Worked Questions on a Designed Minibinder for HsaB

The target is HsaB, the putative reductase subunit of a bacterial flavin-dependent monooxygenase; the chain used here may be one domain of it. In enzymes of this kind, the reductase supplies reduced flavin to a partner oxygenase.

Target sequence: MSPLVTTPSDPAELRQAFGCFPSGVTALCALDSGAPVGMAASTFTPVSLEPPLVSVCVQDTSSTWPRLRKQCRLGLSVLAEGQDLICRSLAGRDGNRFSDVDWEAIEDGSVYVHGAGLWLDCSVRSEFPGGDHTIVVLEIHGLKAEPDREPLVFHGSRFRRLAV

The site mixes greasy and charged surface. The target's F18, V25, L85, C87, A91, F154 and F159 offer nonpolar contact, its R15, R88, R93, R97 and R158 carry positive charge, and its S42, S62, S63 and T64 offer polar groups. The binder is a 76-residue minibinder.

Starting binder sequence: MASVIYFYDKEEGELADYDLSDFEDADEARRFFRDLAREADGEFYVNLSSNGVGDDGFYKLSDEELDEEIERYFRR

Backbone model:
């Protein structure tokens, strides 16, 4: 292995290097004044079993996080194989992210994507600065898991599936 | 280190990805995407999220913007 190189000054090079780490993809959604709002995030990490916590990293320029962070409950959906189009819709900049998304809300205002492998009913517990992102810690209040459902994977800047 | 172009085929309801590193040069990439756009009704995107996939990271490209992305990649 060649020696380490210094940290690239070009953000695109660092972004590409981050792509060496495979991830899932999540959708973080809620009702805002009766209408669904949401965003895609691949920076999901389980944090703690007691208390039950997860985290996501949100870019500080996010147009959606200011609306989501005001809601008392957020729905987190871990996207499944075949849901890459939903990811594009929720990460896109057009004005109607939910028109082609099969979703539902529950009474507390959290919003979930149908077909996902895991739904987490969450509230914001803390937010920490992380450079150009905010590390958001979410407390889990309820869940529905479909553990046999194959995940959507993001790796090498591409959507992939697990080989089985 | 590659840049990826996404193509959403509206008729098939599918999202495809193409790594610019798989093309020999800008002319080959432009021909490929021109042919793709001629054969299918779709939209081109790039993902510029700072870390993986995030909010507002998928940008729809005009024809001019697609050419600019290809040119930028092969210019280094």
């Amino acid at each position: 292995m060649s020696p380490l190189v210094t940290t690239p000054s070009d953000p695109a090079e660092l972004r590409q290097a981050f792509g060496c780490f495979p991830s899932g993809v999540t959708a973080l959604c809620a009702l805002d004044s009766g209408a669904p709002v949401g965003m895609a995030a691949s920076t999901f990490t389980p944090v703690s079993l007691e208390p039950p916590l997860v985290s996501v990293c949100v870019q500080d320029t996010s147009s959606t996080w200011p609306r989501l962070r005001k809601q008392c409950r957020l729905g987190l959906s871990v996207l499944a194989e075949g849901q890459d189009l939903i990811c594009r819709s929720l990460a896109g900049r057009d004005g109607n992210r939910f028109s082609d998304v099969d979703w539902e809300a529950i009474e507390d205002g959290s919003v979930y994507v149908h077909g996902a492998g895991l739904w987490l009913d969450c509230s914001v517990r803390s937010e920490f600065p992380g450079g150009d992102h905010t590390i958001v810690v979410l407390e889990i209040h309820g869940l529905k898991a479909e553990p046999d459902r194959e995940p959507l994977v993001f790796h090498g800047s591409r959507f992939r599936r697990l080989a089985v | 280190m590659a840049s990826v172009i996404y193509f959403y085929d509206k008729e098939e309801g599918e999202l495809a990805d193409y790594d610019l590193s798989d093309f020999e040069d800008a002319d080959e990439a432009r021909r490929f995407f021109r042919d793709l756009a001629r054969e299918a009704d779709g939209e081109f995107y790039v993902n510029l999220s700072s870390n993986g996939v995030g909010d507002d990271g998928f940008y729809k490209l005009s024809d001019e913007e697609l050419d600019e992305e290809i040119e930028r990649y092969f210019r280094r």

In the starting model, the binder's first two strands lie near the target's L85, R88, S157, R158 and F159. Its loop from L48 to G57 runs past the target's R15, S42, H133 and R97, and F58 follows on the fourth strand.

Structures and outcomes alike are computed: a prediction model, not a laboratory assay, decides each verdict. Each trial modifies the incumbent, the best design so far. If the result is better, all its substitutions are carried forward; otherwise all are dropped.

Q: The first trial makes three substitutions in binder loops: A to S at position 2, E to Q at position 14 and L to I at position 48. How does the design fare?

A: It is a poorer predicted binder. Position 2 has no steady contact before or after, and position 14 only grazes the target's L85 either way. L48 gives a backbone hydrogen bond to the target's R15, whereas I48 merely brushes R15 and R93. That lost bond may matter, since leucine and isoleucine are equally greasy.

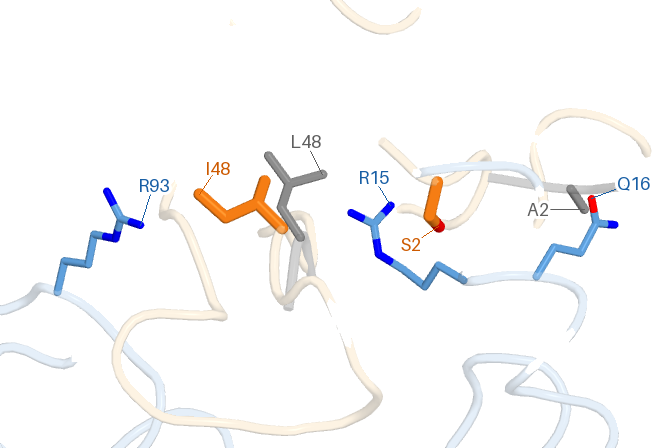
Close-up of L to I at position 48 and A to S at position 2, with the old side chain in gray, the new one in orange and the target's R15, Q16 and R93 in blue. Only one of the repeated predictions is pictured each time, with dashes for its possible hydrogen bonds; the discussion ignores those that don't recur across predictions.

Q: Now S becomes E at position 49, G becomes Y at position 52 (both in the loop), and F becomes Y at position 58 on strand 4. What follows?

A: The modelled interface deteriorates greatly; the model no longer settles on a placement, so no new contacts can be read. In the incumbent, F58 packs against the target's R88, A91 and F159, and S49 bonds through its backbone to R15. Tyrosine's added hydroxyl may suit that greasy pocket poorly, but the three changes cannot be separated.

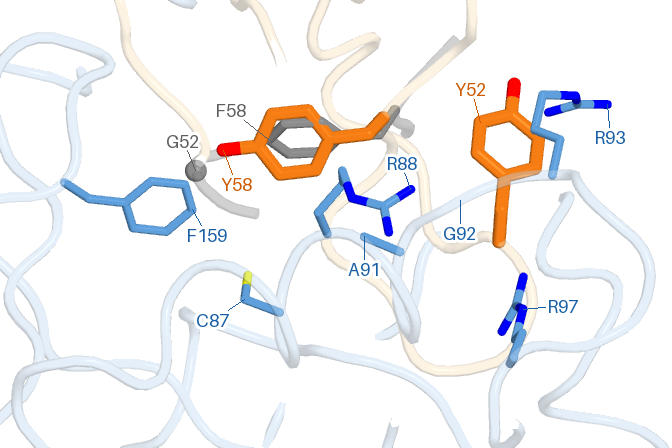
Close-up of F to Y at position 58 and G to Y at position 52, the variant laid onto the earlier design's pose, with the target's C87, R88, A91, G92, R93, R97 and F159.

Q: Three loop substitutions come together: S to P at position 50, N to F at position 51 and V to I at position 53. Is the loop better served?

A: Yes, this is a better predicted binder, and it becomes the incumbent with all three. P50 trades a hydrogen bond to the target's H133 for packing on Q59 and H133. F51 adds F18 and H133 to the old contact with T43, and I53 reaches V25, A40 and A41 while keeping its backbone bonds to S42. The likely reason is more nonpolar surface buried, though no single change can claim the gain.

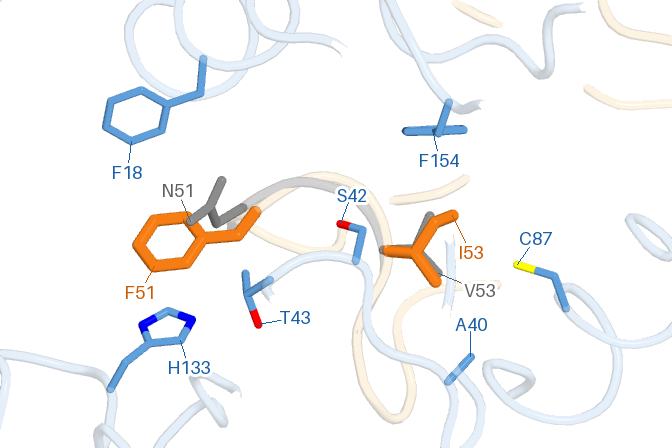
Close-up of V to I at position 53 and N to F at position 51, with the target's F18, A40, S42, T43, C87, H133 and F154.

Q: On strand 1, Y becomes E at position 6, and in the nearby loop E becomes P at position 14. What does the model say?

A: This is a far poorer predicted binder. Y6 packs on the target's F159 and its side chain bonds to the backbone of S157; E6 gives up both for a salt bridge with R88. P14 does pack on L85, but Y45 loses its contacts with R88. Probably a charged side chain cannot replace an aromatic one beside F159.

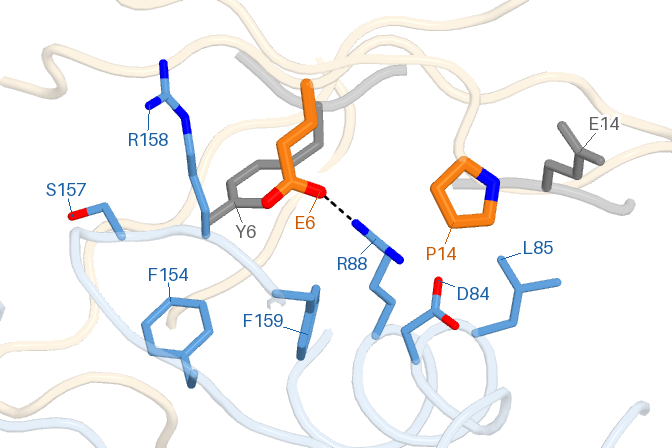
Close-up of Y to E at position 6 and E to P at position 14, with the target's D84, L85, R88, F154, S157, R158 and F159.

Q: Consider L to Y at position 15 on strand 2, F to N at position 51 and I to F at position 53. Can the interface absorb them?

A: The modelled interface deteriorates sharply. Y15 drops the target's D84 and F159, and N51 only grazes S42 where F51 packed on F18, T43 and H133. F53 keeps its backbone bonds to S42 but exchanges V25, A40 and A41 for R88 and A91. Phenylalanine may simply be too bulky for isoleucine's place, though the other two changes may share the blame.

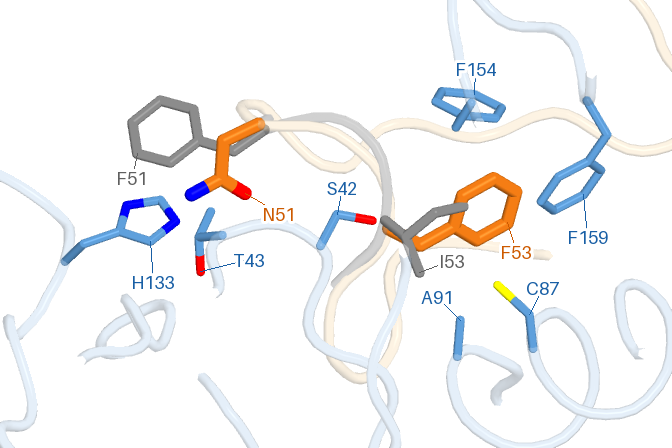
Close-up of I to F at position 53 and F to N at position 51, with the target's S42, T43, C87, A91, H133, F154 and F159.

Q: Next come Y to F at position 8 on strand 1, E to L at position 14 in the loop and V to I at position 46 on strand 3. What changes?

A: The modelled interface improves, and all three substitutions enter the incumbent. F8 packs on the target's D84, L85 and R88, where Y8 held only L85. L14 now packs on D84 and F159 and adds a backbone bond to D84. Position 46 has no steady contact either way. Added nonpolar contact plausibly helps, outweighing some lost packing by L15.

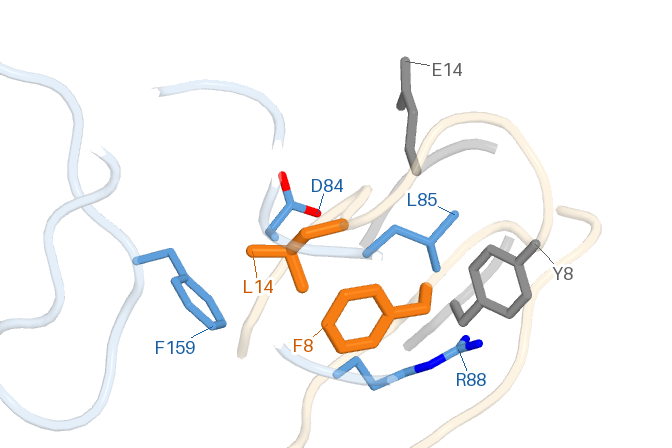
Close-up of Y to F at position 8 and E to L at position 14, with the target's D84, L85, R88 and F159.

Q: Suppose S becomes T at position 3, F becomes I at position 51, and R becomes S at position 75 on helix 2. Does anything move?

A: Hardly: the prediction is about level, and the incumbent stays. Positions 3 and 75 touch nothing steadily. I51 keeps the target's F18 and H133 but lets go of T43, which suggests that another greasy side chain can serve here.

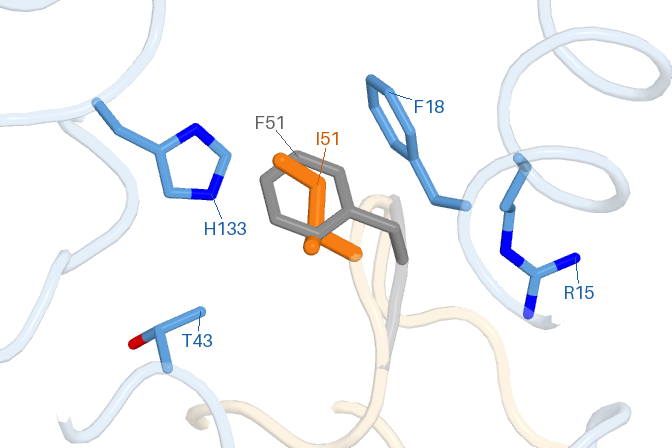
Close-up of F to I at position 51, with the target's R15, F18, T43 and H133.

Q: Here V turns to S at position 4 and F to E at position 8, both on strand 1, while D turns to I at position 55 in the loop. What is the result?

A: It is a far poorer predicted binder, with no dependable placement. In the incumbent, D55 forms a salt bridge with the target's R97 and hydrogen bonds with S62, S63 and T64. Isoleucine can make neither kind of contact with its side chain, a likely cause, but F8's packing is at stake too.

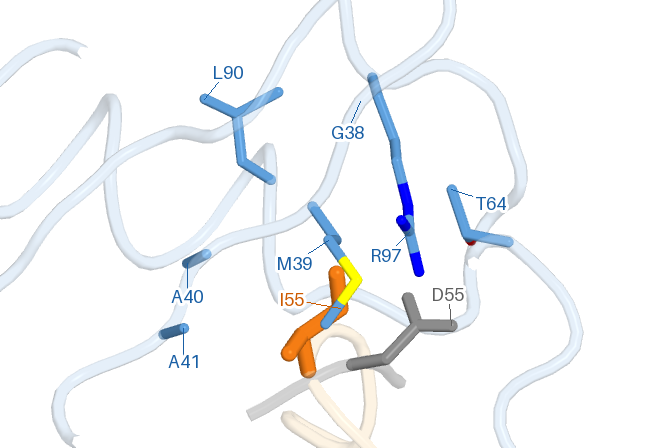
Close-up of D to I at position 55, the variant laid onto the earlier design's pose, with the target's G38, M39, A40, A41, T64, L90 and R97.

Q: What if F becomes N at position 8, G becomes R at position 13 in the loop and E becomes T at position 43 on strand 3?

A: The modelled interface deteriorates greatly. N8 loses every steady contact F8 had with the target's D84, L85 and R88. Neighboring F7 picks up L85 and R88, yet Y6 loses S157 and F159. R13 and T43 touch little or nothing. Asparagine is probably too small and polar to do phenylalanine's work.

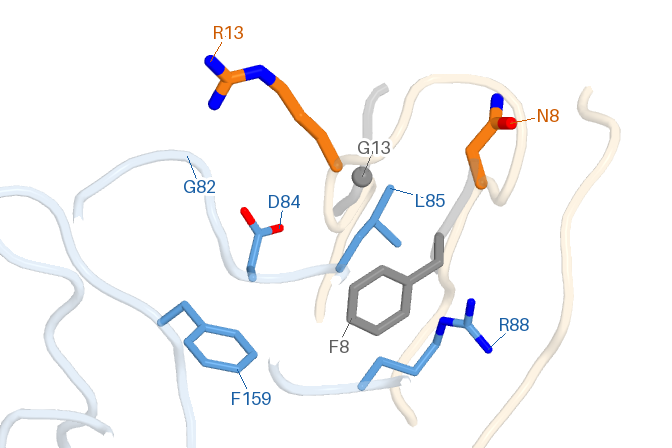
Close-up of F to N at position 8 and G to R at position 13, with the target's G82, D84, L85, R88 and F159.

Q: Two substitutions are paired: Y to Q at position 45 on strand 3 and S to E at position 49 in the loop. Are they an even trade?

A: No, the pair is a poorer predicted binder. Q45 keeps the hydrogen bond to the target's R88 but not the packing, perhaps because it has no aromatic ring. E49 swaps a backbone bond to R15 for a side-chain bond to H133. L14 also loses D84's backbone bond and F159's packing.

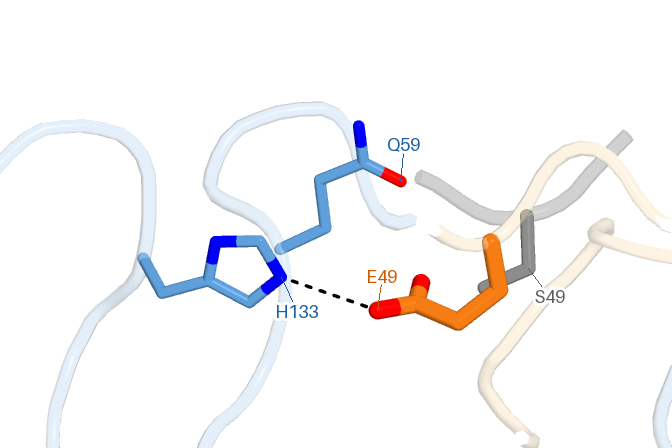
Close-up of S to E at position 49, with the target's Q59 and H133.

Q: Take M to A at position 1, L to E at position 48 in the loop and F to N at position 58 on strand 4. How does the model respond?

A: The modelled interface deteriorates severely, and again no reliable placement emerges. The incumbent's F58 packs on the target's R88, A91 and F159, while L48 packs on R93. Small, polar asparagine likely cannot fill F58's role, though the trial does not isolate it.

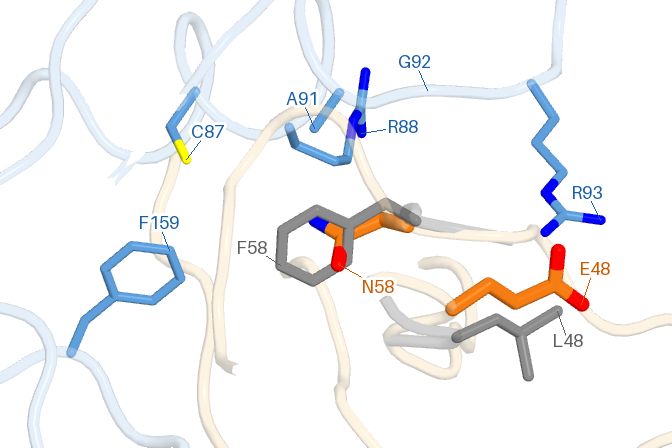
Close-up of F to N at position 58 and L to E at position 48, the variant laid onto the earlier design's pose, with the target's C87, R88, A91, G92, R93 and F159.

Q: D becomes N at position 9 on strand 1, while in the loop S becomes D at position 49 and G becomes S at position 57. What is the effect?

A: The prediction is essentially unchanged, so the incumbent stays. N9 grazes the target's L85 as D9 did. D49 keeps the backbone bond to R15, and S57 keeps its backbone pairing with A91. Bonds made by the backbone can plausibly survive a change of side chain.

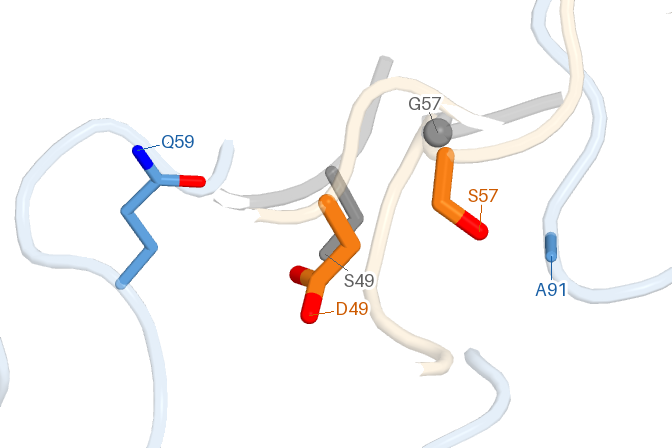
Close-up of S to D at position 49 and G to S at position 57, with the target's Q59 and A91.

Q: L becomes I at position 14, Y becomes H at position 45 and F becomes S at position 51. Do the contacts hold?

A: Not well; this is a poorer predicted binder. I14 only grazes the target's L85, losing D84 and F159, and H45 merely brushes R88. S51 gains hydrogen bonds to S42 and H133 but gives up packing on F18 and T43, as expected of a smaller side chain. All three sites weaken, so none can be singled out.

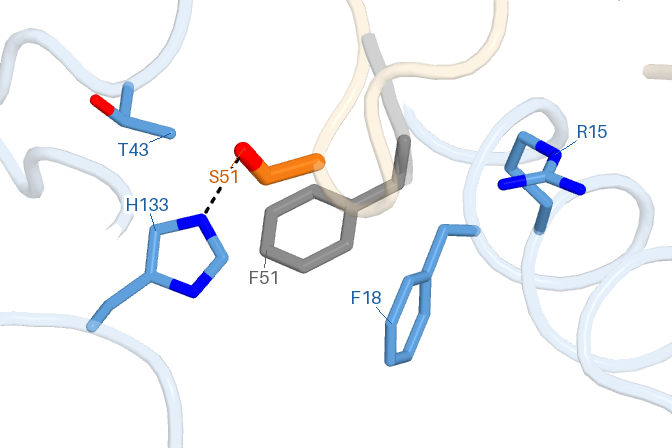
Close-up of F to S at position 51, with the target's R15, F18, T43 and H133.

Q: Now try F to I at position 8, D to N at position 19 on strand 2 and F to L at position 51. Is one greasy residue as good as another?

A: The modelled interface deteriorates. L51 keeps all of F51's packing and adds a backbone bond to the target's S42, and N19 grazes R158 just as D19 did. I8 loses D84, and L14 loses both D84 and F159. The missing aromatic ring at position 8 is a plausible cause, not a proven one.

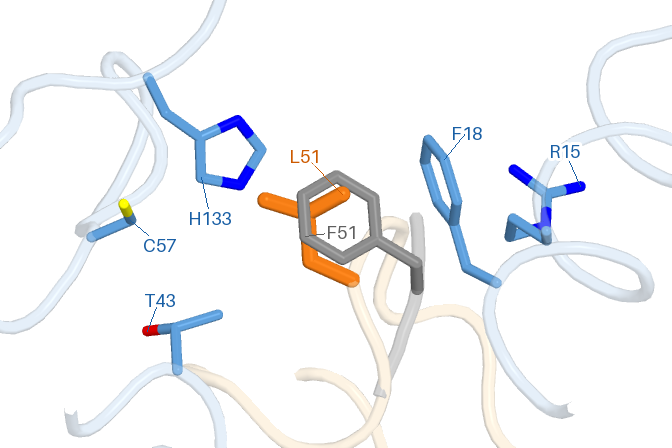
Close-up of F to L at position 51, with the target's R15, F18, T43, C57 and H133.

Q: On strand 2, Y becomes E at position 18; on strand 4, Y becomes R at position 59. What do the new charges do?

A: Together they give a better predicted binder, and both join the incumbent. E18 still only grazes the target's R158, though its negative charge may suit that neighbor. R59 packs on R93, which Y59 barely met, but two positive charges should repel, so the contacts do not fully explain the gain.

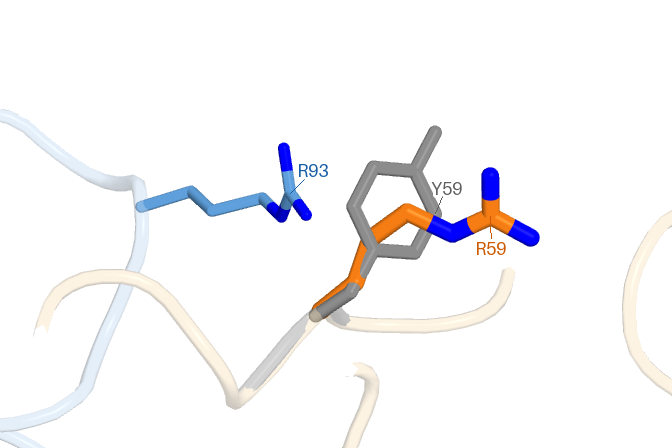
Close-up of Y to R at position 59, with the target's R93.

Q: F returns to Y at position 8, P to S at position 50 and F to N at position 51. Does the interface tolerate this?

A: No, this is a far poorer predicted binder. Y8 keeps F8's packing and adds a side-chain bond to the backbone of the target's D84. By contrast, S50 loses its backbone bond to R15 and only grazes Q59 and H133, while N51 is reduced to light touches. The lost nonpolar packing in the loop is the likelier culprit.

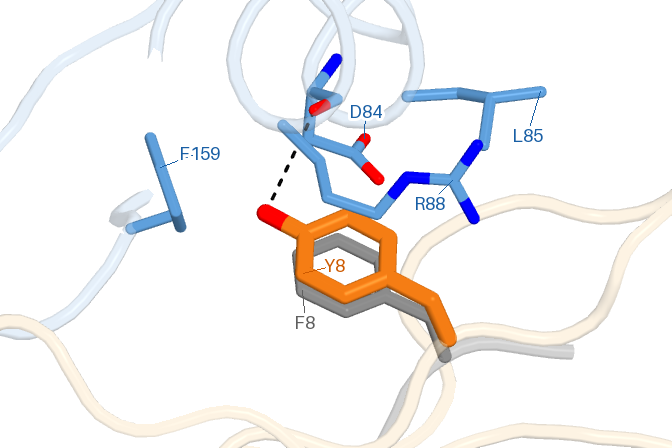
Close-up of F to Y at position 8, with the target's D84, L85, R88 and F159.

Q: Here E becomes K at position 24, L becomes E at position 48 and S becomes A at position 49, all in loops. What happens?

A: The modelled interface improves, and the three substitutions become part of the incumbent. E48 forms a salt bridge with the target's R93, which L48 only grazed; opposite charges plausibly help. A49 makes a backbone bond to R15, and K24 touches nothing steadily. The trial does not divide the credit.

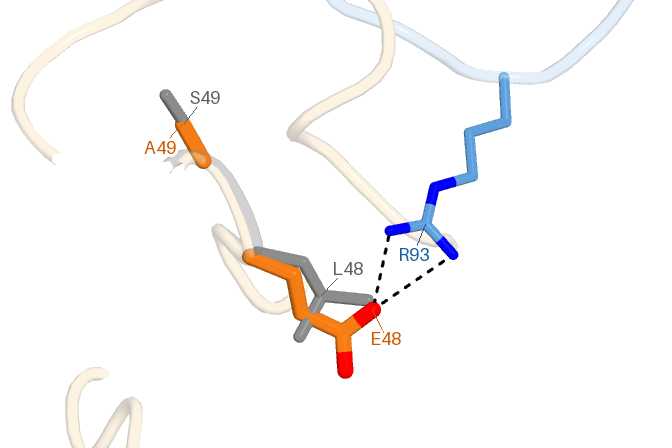
Close-up of L to E at position 48 and S to A at position 49, with the target's R93.

Q: D becomes R at position 17 on strand 2, D becomes E at position 22 in a loop and I becomes V at position 53. What is the verdict?

A: The modelled interface deteriorates greatly. R17 bonds to the backbone of the target's G156 and S157 but sits near R158, where like charges probably repel. E22 loses D22's salt bridge with R158. V53 keeps its backbone bonds to S42 but packs on fewer residues, losing A40 and S42.

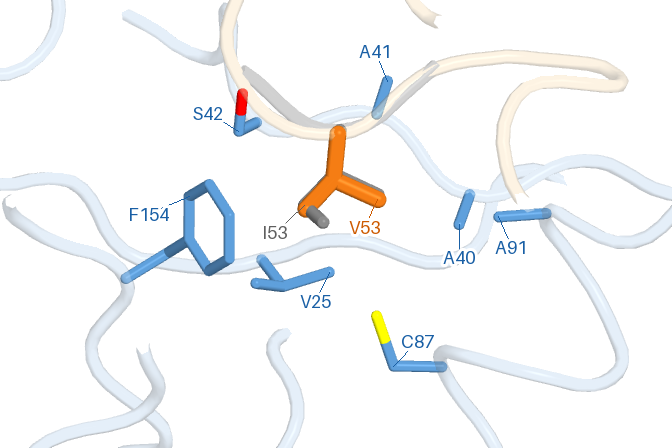
Close-up of I to V at position 53, with the target's V25, A40, A41, S42, C87, A91 and F154.

Q: Finally, E becomes D at position 18, E becomes F at position 43 and F becomes H at position 58. Can histidine stand in for phenylalanine?

A: Apparently not in this combination, which is a far poorer predicted binder. H58 still packs on the target's R88 and A91 but loses F159 and the backbone bond to R93, perhaps because histidine is more polar. D18 grazes R158 as before, and F43 finds no steady contact.

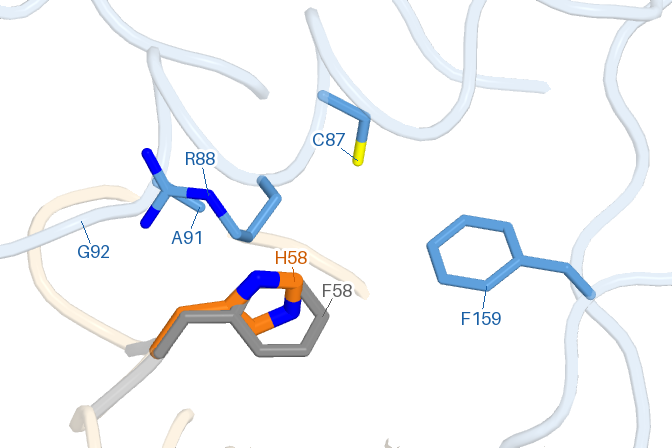
Close-up of F to H at position 58, with the target's C87, R88, A91, G92 and F159.

The overall best is therefore the incumbent that gained E48, K24 and A49, and it is a far better predicted binder than the starting design.

Final binder sequence: MASVIYFFDKEEGLLADEDLSDFKDADEARRFFRDLAREADGEFYINEAPFGIGDDGFRKLSDEELDEEIERYFRR

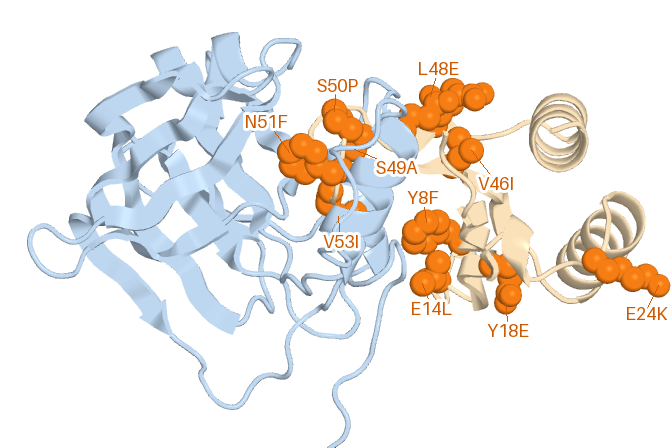
The whole final complex, with the target in pale blue, the binder in pale orange and the side chains that differ from the start as orange spheres.

What does this target want from a binder? The predictions favor nonpolar side chains where its surface is greasy: F at position 58 against R88, A91 and F159, F at position 8 against D84, L85 and R88, L at position 14, and I at position 53. At position 51, F and I look interchangeable, while N and S appear only in losing combinations. Y6 and Y45 seem worth keeping for their aromatic contacts.

The target's arginines call for negative charge: D55 and D56 toward R97, D17 and D22 toward R158, and E48 toward R93. D56 was never varied, and E48 fails in one combination but succeeds in another, so context matters. R59 is an exception that the contacts leave unexplained.

The predictions advise against polar replacements at positions 8 and 58, bulk at position 53 and positive charge at position 17. Since these substitutions were tested in groups, each lesson is a lead rather than a proof, and whether any of these designs binds remains unknown.